How can a small helical protein hold on to a surface that is partly greasy and partly polar? That was the problem posed by this site on ImmA, a metallopeptidase from Clostridia, where aromatic and aliphatic side chains lie among amides, charges and loop backbone. Burying the greasy groups generally pays, but a polar group stripped of water needs a new partner.

The target had this sequence: MNRRIKRIIAYYKRKLGTNDPLKIAQYLKIQVYFCPLGNIAGNYVYIRRVKWIFVNSDIEDDVFRQIVLAHELGHAILHPKENCAFMAHQTLLLTSRIERQANMFAAHLLISDDLLRNFSDFTHSQFCDCTGYPEELLNLRLIEQ

We began from this 63-residue, three-helix minibinder: MSEKELKKLLLSEEFMKKYTEGNEEFLDMLEELKKKLEEGMSDEEFKKEFVERTKEIGKKYFN

In silico complex, binder last:
Amino acid sequence: MNRRIKRIIAYYKRKLGTNDPLKIAQYLKIQVYFCPLGNIAGNYVYIRRVKWIFVNSDIEDDVFRQIVLAHELGHAILHPKENCAFMAHQTLLLTSRIERQANMFAAHLLISDDLLRNFSDFTHSQFCDCTGYPEELLNLRLIEQ
Amino acid sequence: MSEKELKKLLLSEEFMKKYTEGNEEFLDMLEELKKKLEEGMSDEEFKKEFVERTKEIGKKYFN
Repeated sequence: MNRRIKRIIAYYKRKLGTNDPLKIAQYLKIQVYFCPLGNIAGNYVYIRRVKWIFVNSDIEDDVFRQIVLAHELGHAILHPKENCAFMAHQTLLLTSRIERQANMFAAHLLISDDLLRNFSDFTHSQFCDCTGYPEELLNLRLIEQ
Repeated sequence: MSEKELKKLLLSEEFMKKYTEGNEEFLDMLEELKKKLEEGMSDEEFKKEFVERTKEIGKKYFN
């Protein structure tokens, strides 16, 4: 799974020159809607051959909001025709196979090899303090194979 | 609190029960909306009902 995710991300970086999940979603013609969702962080829906990503606009943390978008993009790419569970704020800690794959996609998309090299001398705590990424996301990024 | 203890707290049996029940209702709602779209519901009506019902489910299970 990690090798497949890395190849997909490398393809879009080569094709689009970016790892920005919003630009990738736009290229894939995915309908991204930022809207108030209360206690729910986001969701991916496939209906009538249209891919929808909903991201909770009430999320104040820009970094976490981008993680939610990257997670739902992972569903759109890896599980395109499945009705996925909604994302809760604690979803990074969930162990279900489908949700873990979406979290792995988000971790690899947002925490690139270039970013890791730029912070190669940092501890995990220093990396997270500087980037704003939670340690759970970094841990997922660093899991081998 | 350790990271391991935090993980156990966040994935507690109570949280997982609420998450599972909330998602069962959420997925049932999605199936209803898919049928309404096949029967002629507009994209704007879909987005509005999706947002409203998603907020209701979140409030019911995670309030």

All structures and outcomes here were computed rather than measured, with each effect inferred by comparing predicted interfaces. A script chose the mutations, always in the binder, and each variant was compared with the best design so far, our baseline.

We started with Glu3Leu, Leu10Asn and Thr54Tyr. Of the old residues, only Thr54, in helix 3, had steady contacts, with target Leu37 and Ile40. Introduced into the baseline, these mutations produced a predicted loss in binding. Tyrosine reached further, to target Asn43, Phe86 and the Gly42 backbone, but binder Phe46 and Val51 each lost a contact. The larger ring may have disturbed its helix's seating.

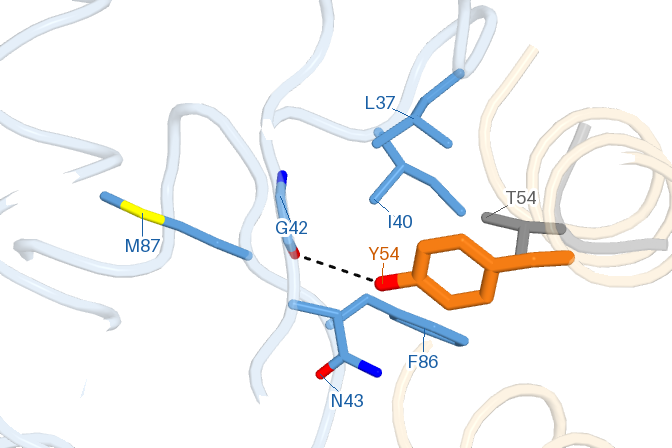
Thr54Tyr is shown near target Leu37, Ile40, Gly42, Asn43 and Phe86, with the old side chain gray, the new one orange and target residues blue. The close-ups each come from a single predicted structure, whose polar contacts are dashed; only those that persist from model to model count as bonds in the text.

Next came Leu11Ser and Phe15Leu. Leu11, in a loop, had no steady partner, while Phe15, in helix 2, rested on target Gln90. This variant's affinity was estimated to be close to the baseline's. Neither new residue held the target, suggesting that the lost Gln90 contact contributed little at this stage.

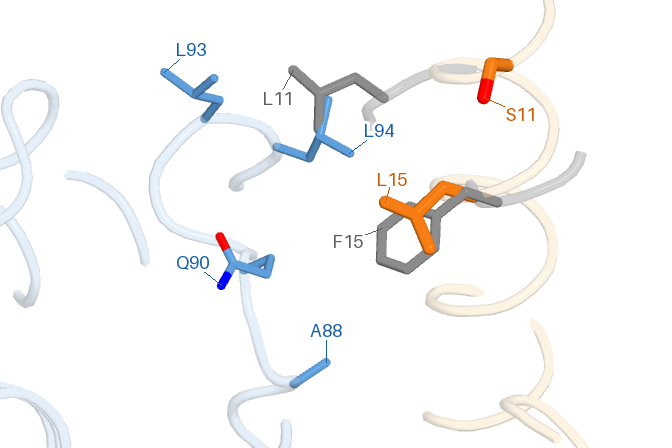
Leu11Ser and Phe15Leu are shown with target Ala88, Gln90, Leu93 and Leu94.

Leu6Trp changed an unengaged residue in helix 1, and Asp43Tyr changed one in helix 3 that formed a salt bridge with target Arg48. The pair seemed, in the model, favorable to binding, and became the baseline. Trp6 now met target Phe64, and Tyr43 lay against target Trp52. Added aromatic packing plausibly helped, though we could not separate the two mutations.

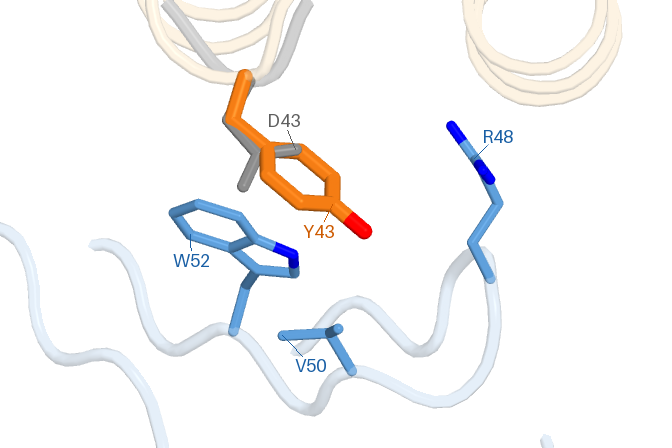
Asp43Tyr is shown with target Arg48, Val50 and Trp52.

We then tried Trp6Asn, at that Phe64 contact, with Gly58Tyr, where glycine grazed target Asn39 and Ile40. Predicted binding was far worse than the baseline's. Asn6 touched nothing steadily. Tyr58 covered target Asn39, Ile40 and Phe86, but binder Tyr19, Thr54 and Lys55 each lost a contact. Removing one ring, wedging in another, or both could have been responsible.

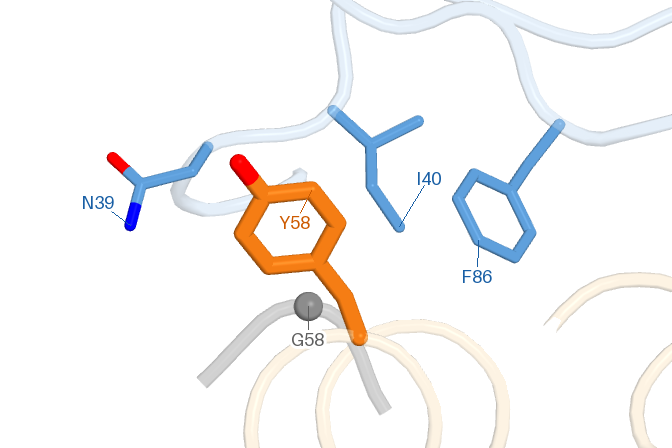
Gly58Tyr is shown with target Asn39, Ile40 and Phe86.

Leu11Val and Glu38Gln followed. By now Leu11 lay on target Leu93 and Leu94, and Glu38 brushed target Arg48. Modelled recognition of the target was intact. Valine kept both leucine contacts and glutamine stayed marginal, so these conservative swaps apparently changed little. We kept the baseline.

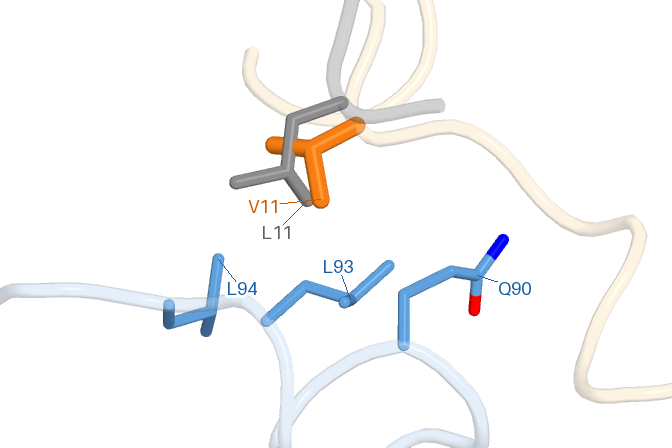
Leu11Val is shown with target Gln90, Leu93 and Leu94.

Another variant combined Leu10Glu, Lys59Arg and Asn63Ser. Leu10 had no steady contact, and the other two only skimmed target Asn39. Together they produced a predicted gain in binding, and all three were carried forward. The new side chains hardly engaged the target, but binder Leu9 settled onto target His89, Leu92 and Leu93. The benefit may have been indirect, through a repositioned loop.

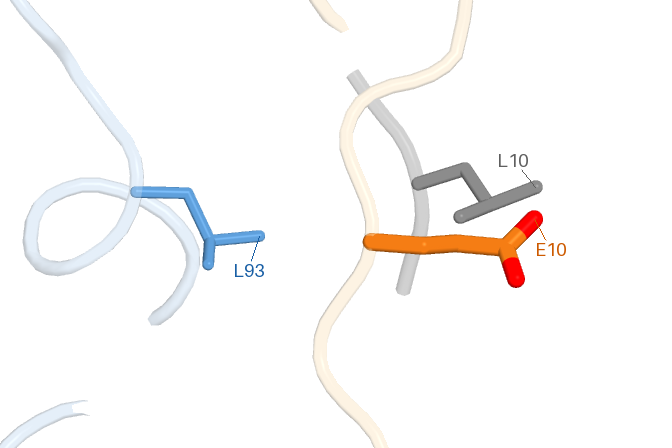
Leu10Glu is shown with target Leu93.

Trp6Gln and Phe46Gln put amides in place of two rings. Trp6 had contacted target Phe64 and Pro134, and Phe46 had sat among target Ile47, Trp52 and Phe54. Affinity was estimated to be far below the baseline's. The model could not place the binder reliably, so no new contacts could be read. Glutamine would presumably cover either hydrophobic patch poorly.

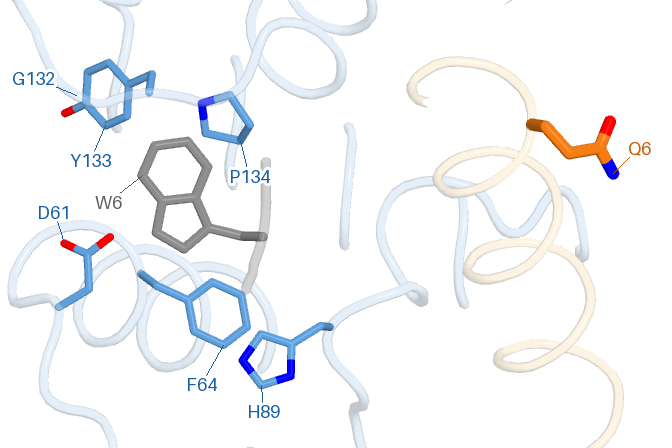
Trp6Gln, laid onto the earlier design's pose, is shown with target Phe64, His89 and Pro134.

Then came Leu9Gln, Tyr19Leu and Asn23Phe. Leu9 touched target His89, Leu92, Leu93 and Glu136, while Tyr19 and Asn23 both packed against target Phe86 and hydrogen-bonded to its backbone. The set appeared strongly unfavorable to predicted binding. Again, no trustworthy arrangement emerged. Leucine and phenylalanine side chains cannot make those hydrogen bonds, a likely cost, though losing Leu9 may also have mattered.

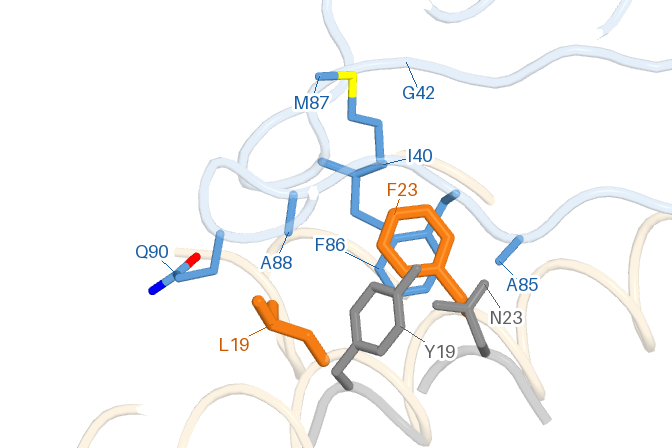
Tyr19Leu and Asn23Phe, laid onto the earlier design's pose, are shown with target Ala85, Phe86 and Ala88.

We next combined Phe15Tyr, Leu27Met and the reversion Tyr43Asp. The old residues touched, respectively, target Ala88 and Gln90, Asn83, and Trp52. Computed binding was on par with the baseline, which stayed. Tyr15 hydrogen-bonded to target Gln90, Met27 extended to target Cys84 and Ala85, and Asp43 recovered its salt bridge. Unless effects cancelled, Tyr43 was dispensable, hinting that Trp6 had driven their joint gain.

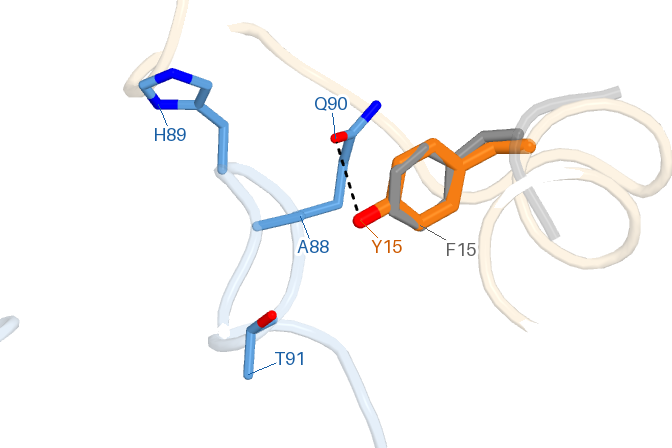
Phe15Tyr is shown with target Ala88, His89, Gln90 and Thr91.

Phe50Tyr and Lys55Arg both lay in helix 3, where Phe50 rested on target Val45 and Phe54, and Lys55 on target Pro36 and Leu37. Predicted recognition was better, and this variant became the baseline. Tyr50 packed against target Leu37 and Phe54 and hydrogen-bonded to target Asn43. Arg55 kept lysine's contacts, adding a hydrogen bond to the Pro36 backbone and a salt bridge with target Asp58. Both supplied polar partners while retaining packing, which probably explained their combined benefit.

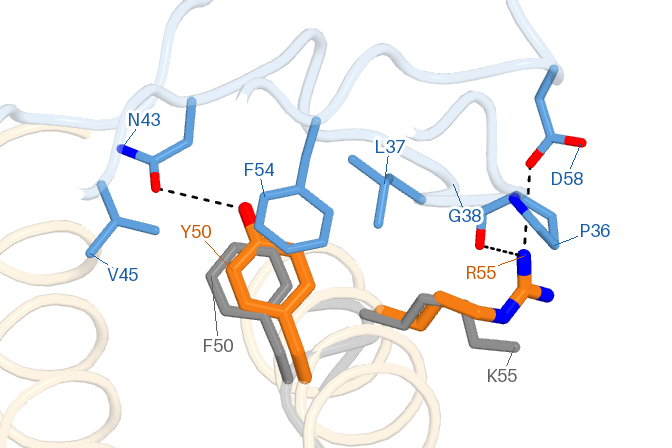
Phe50Tyr and Lys55Arg are shown with target Pro36, Leu37, Asn43, Phe54 and Asp58.

We moved on to Met1Leu, Lys7Ile and Phe15Arg. Met1 touched target His89, Lys7 grazed target Glu136, and Phe15 covered target Ala88 and Gln90. These mutations produced a large predicted loss in binding. Leu1 and Ile7 both found target Phe64, but Arg15 scarcely reached Gln90, and binder Leu9, Leu11 and Ile57 each lost a contact. The new packing seemingly could not offset that loosening.

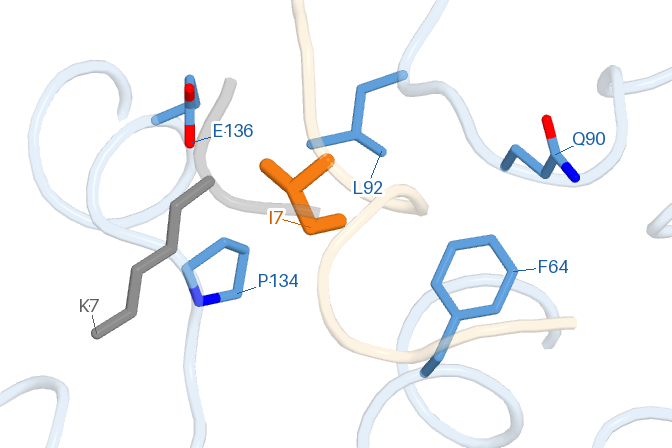
Lys7Ile, with the old binder laid onto the new pose, is shown near target Phe64, Leu92 and Pro134.

Phe15Ile changed the same ring, alongside Phe26Tyr, where phenylalanine lay on target Asn43 and Phe86. Estimated affinity was lower than the baseline's. Ile15 kept only Gln90. Tyr26 hydrogen-bonded to target Asn43, while binder Tyr50 lost its own bond there. The two tyrosines may have competed for one partner, so a new hydrogen bond was not necessarily an extra one.

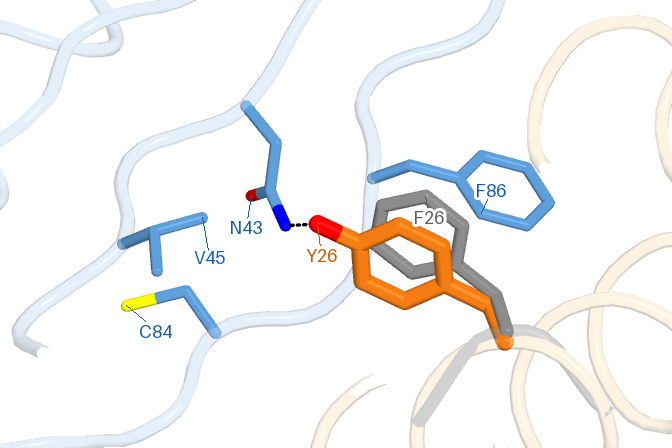
Phe26Tyr is shown with target Asn43, Val45, Cys84 and Phe86.

Lys7Arg and Phe15Leu revisited the residues beside target Glu136 and on target Ala88 and Gln90. The pair seemed unfavorable to modelled binding. Arg7 touched target Pro134, Leu15 retained only Gln90, and binder Leu11 lost target Leu94. Phe15Leu had been tolerated earlier, so either the ring mattered more now that it also reached Ala88, or the accompanying mutations made the difference.

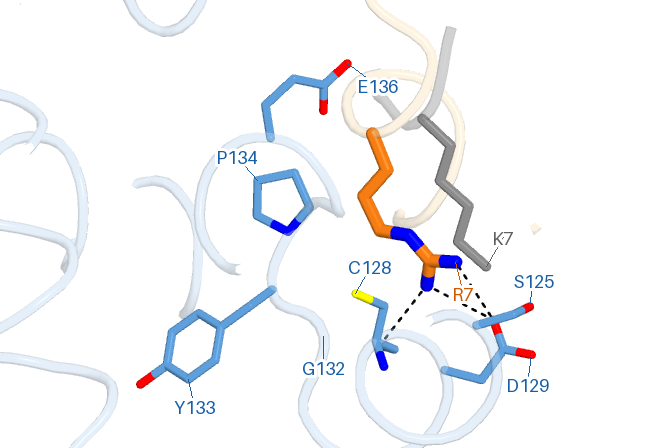
Lys7Arg is shown with target Gly132, Tyr133, Pro134 and Glu136.

Then we tried Trp6Leu, Leu11Tyr and Asn23Thr. Trp6 now nestled among target Phe64, Ile67, His89 and Pro134, hydrogen-bonding to the Gly132 backbone. Leu11 touched target Gln90, Leu93 and Leu94, and Asn23 held target Ala85 and Phe86. Predicted binding was much worse than the baseline's. Leu6 had no steady contact, Tyr11 held only Leu93, albeit with a backbone hydrogen bond, and Thr23 lost Phe86. Leucine apparently lacked tryptophan's reach, though any of the three could have hurt.

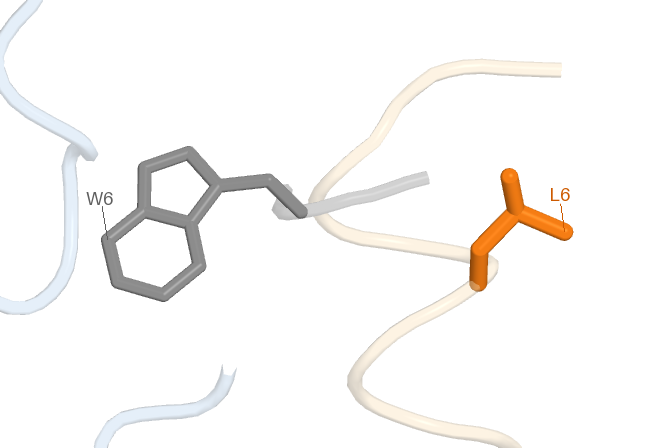
Trp6Leu is shown with the old binder laid onto the new pose, with no target residue close enough to draw.

Met1Arg and Tyr50Ile changed the residue on target His89 and the one spanning target Leu37, Phe54 and Asn43. Computed recognition was poorer. Arg1 found no steady partner, Ile50 kept only Phe54, and binder Phe46 lost its own contact with that ring. Shorter and lacking a hydroxyl, isoleucine probably left this patch underfilled.

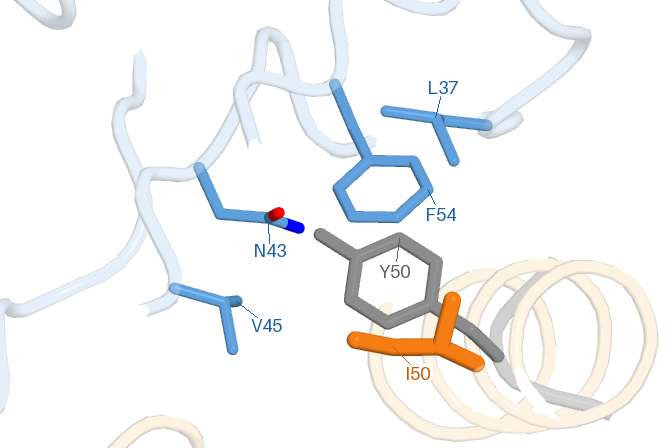
Tyr50Ile is shown with target Leu37, Asn43, Val45 and Phe54.

Glu31Gln, Leu37Arg and Arg55Phe came next. Glu31 brushed target Asn83, binder Leu37 lay on target Ile47, and Arg55 engaged target Pro36, Leu37 and Asp58. The mutations brought a large predicted loss in binding. Without a dependable pose, we could only suspect the charge placed against Ile47, or the removal of arginine's polar bonds.

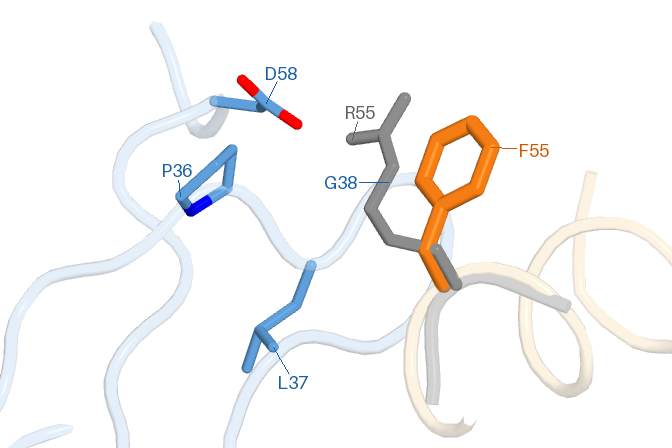
Arg55Phe, laid onto the earlier design's pose, is shown with target Pro36, Leu37, Gly38 and Asp58.

Phe15Asp and Tyr43Val replaced the rings on target Ala88 and Gln90 and on target Trp52. Affinity was estimated to be far lower than the baseline's. Val43 still touched Trp52, but Asp15 disengaged, and binder Leu9 and Met16 lost contacts. Since position 43 had tolerated aspartate, the charge at 15 was the likelier cause.

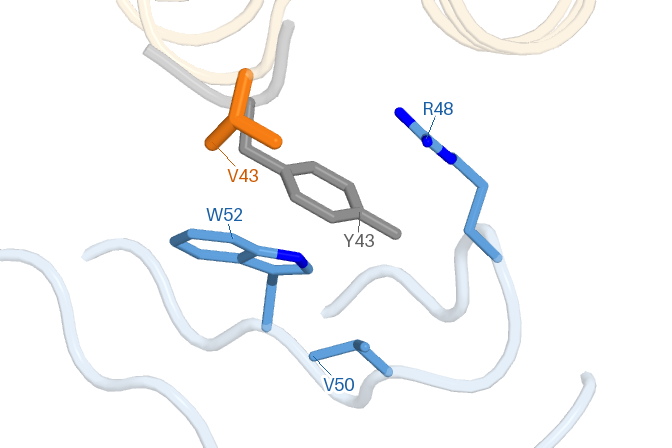
Tyr43Val is shown with target Arg48, Val50 and Trp52.

Phe46Leu and Tyr50Arg altered the two rings sharing target Phe54, the first also touching target Ile47 and Trp52, the second target Leu37 and Asn43. In the prediction, they seemed highly unfavorable to binding. No convincing complex formed. Shrinking one side chain and charging the other plausibly undermined packing on the target's strands.

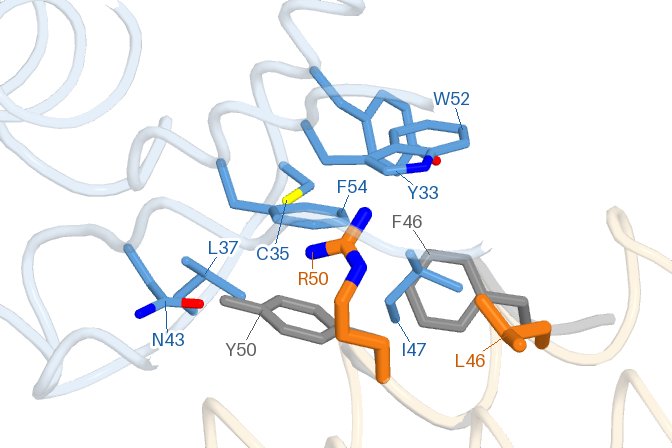
Phe46Leu and Tyr50Arg, laid onto the earlier design's pose, are shown with target Leu37, Asn43, Ile47, Trp52 and Phe54.

We also tried Phe15His, Tyr19Asn and Ile57Leu. Phe15 lay on target Ala88 and Gln90, Tyr19 held target Phe86 and Leu94, and Ile57 touched target Ile40. Expected binding was far worse than the baseline's. His15 and Leu57 had no steady contacts, Asn19 lost tyrosine's hydrogen bond, and binder Leu9, Leu11 and Met16 slipped off target Leu93 or Leu94. Smaller, more polar residues at 15 and 19 may have unsettled this whole cluster.

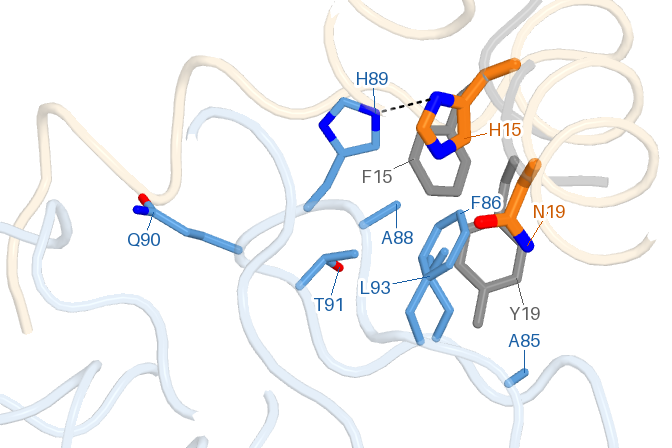
Phe15His and Tyr19Asn are shown with target Phe86, Ala88, Gln90 and Leu93.

The best design was therefore the Phe50Tyr and Lys55Arg variant, which also carried Leu6Trp, Asp43Tyr, Leu10Glu, Lys59Arg and Asn63Ser. It was predicted to bind far better than the starting design, with a confidently modelled interface.

Its sequence was: MSEKEWKKLELSEEFMKKYTEGNEEFLDMLEELKKKLEEGMSYEEFKKEYVERTREIGRKYFS

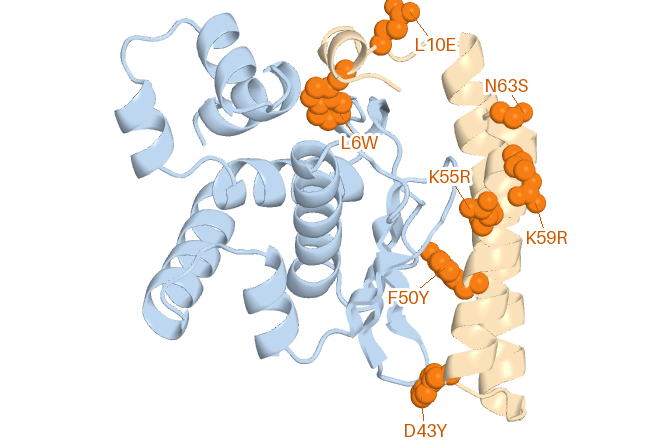
The final complex is shown with the target pale blue, the binder pale orange and side chains that differ from the start as orange spheres.

So what did this target want? With the caution that mutations always came in groups, the predictions favored tryptophan at binder position 6, against target Phe64 and Pro134, and aromatic rings at 46 and 50, over target Phe54. They favored aliphatic residues at 9 and 11 and phenylalanine or tyrosine at 15, along the target stretch from Ala88 to Leu94. Among polar groups, they favored those with a definite partner: binder Tyr19 and Asn23 for the target's Phe86 backbone, Tyr50 for target Asn43, and Arg55 for target Pro36 and Asp58. Position 43 looked more permissive.

The predictions argued against shrinking the anchoring rings, putting charges at 15, 37 or 50, forcing bulky rings into 54 or 58, and adding a second hydroxyl aimed at target Asn43. New contacts tended to disappoint when established ones were lost in exchange.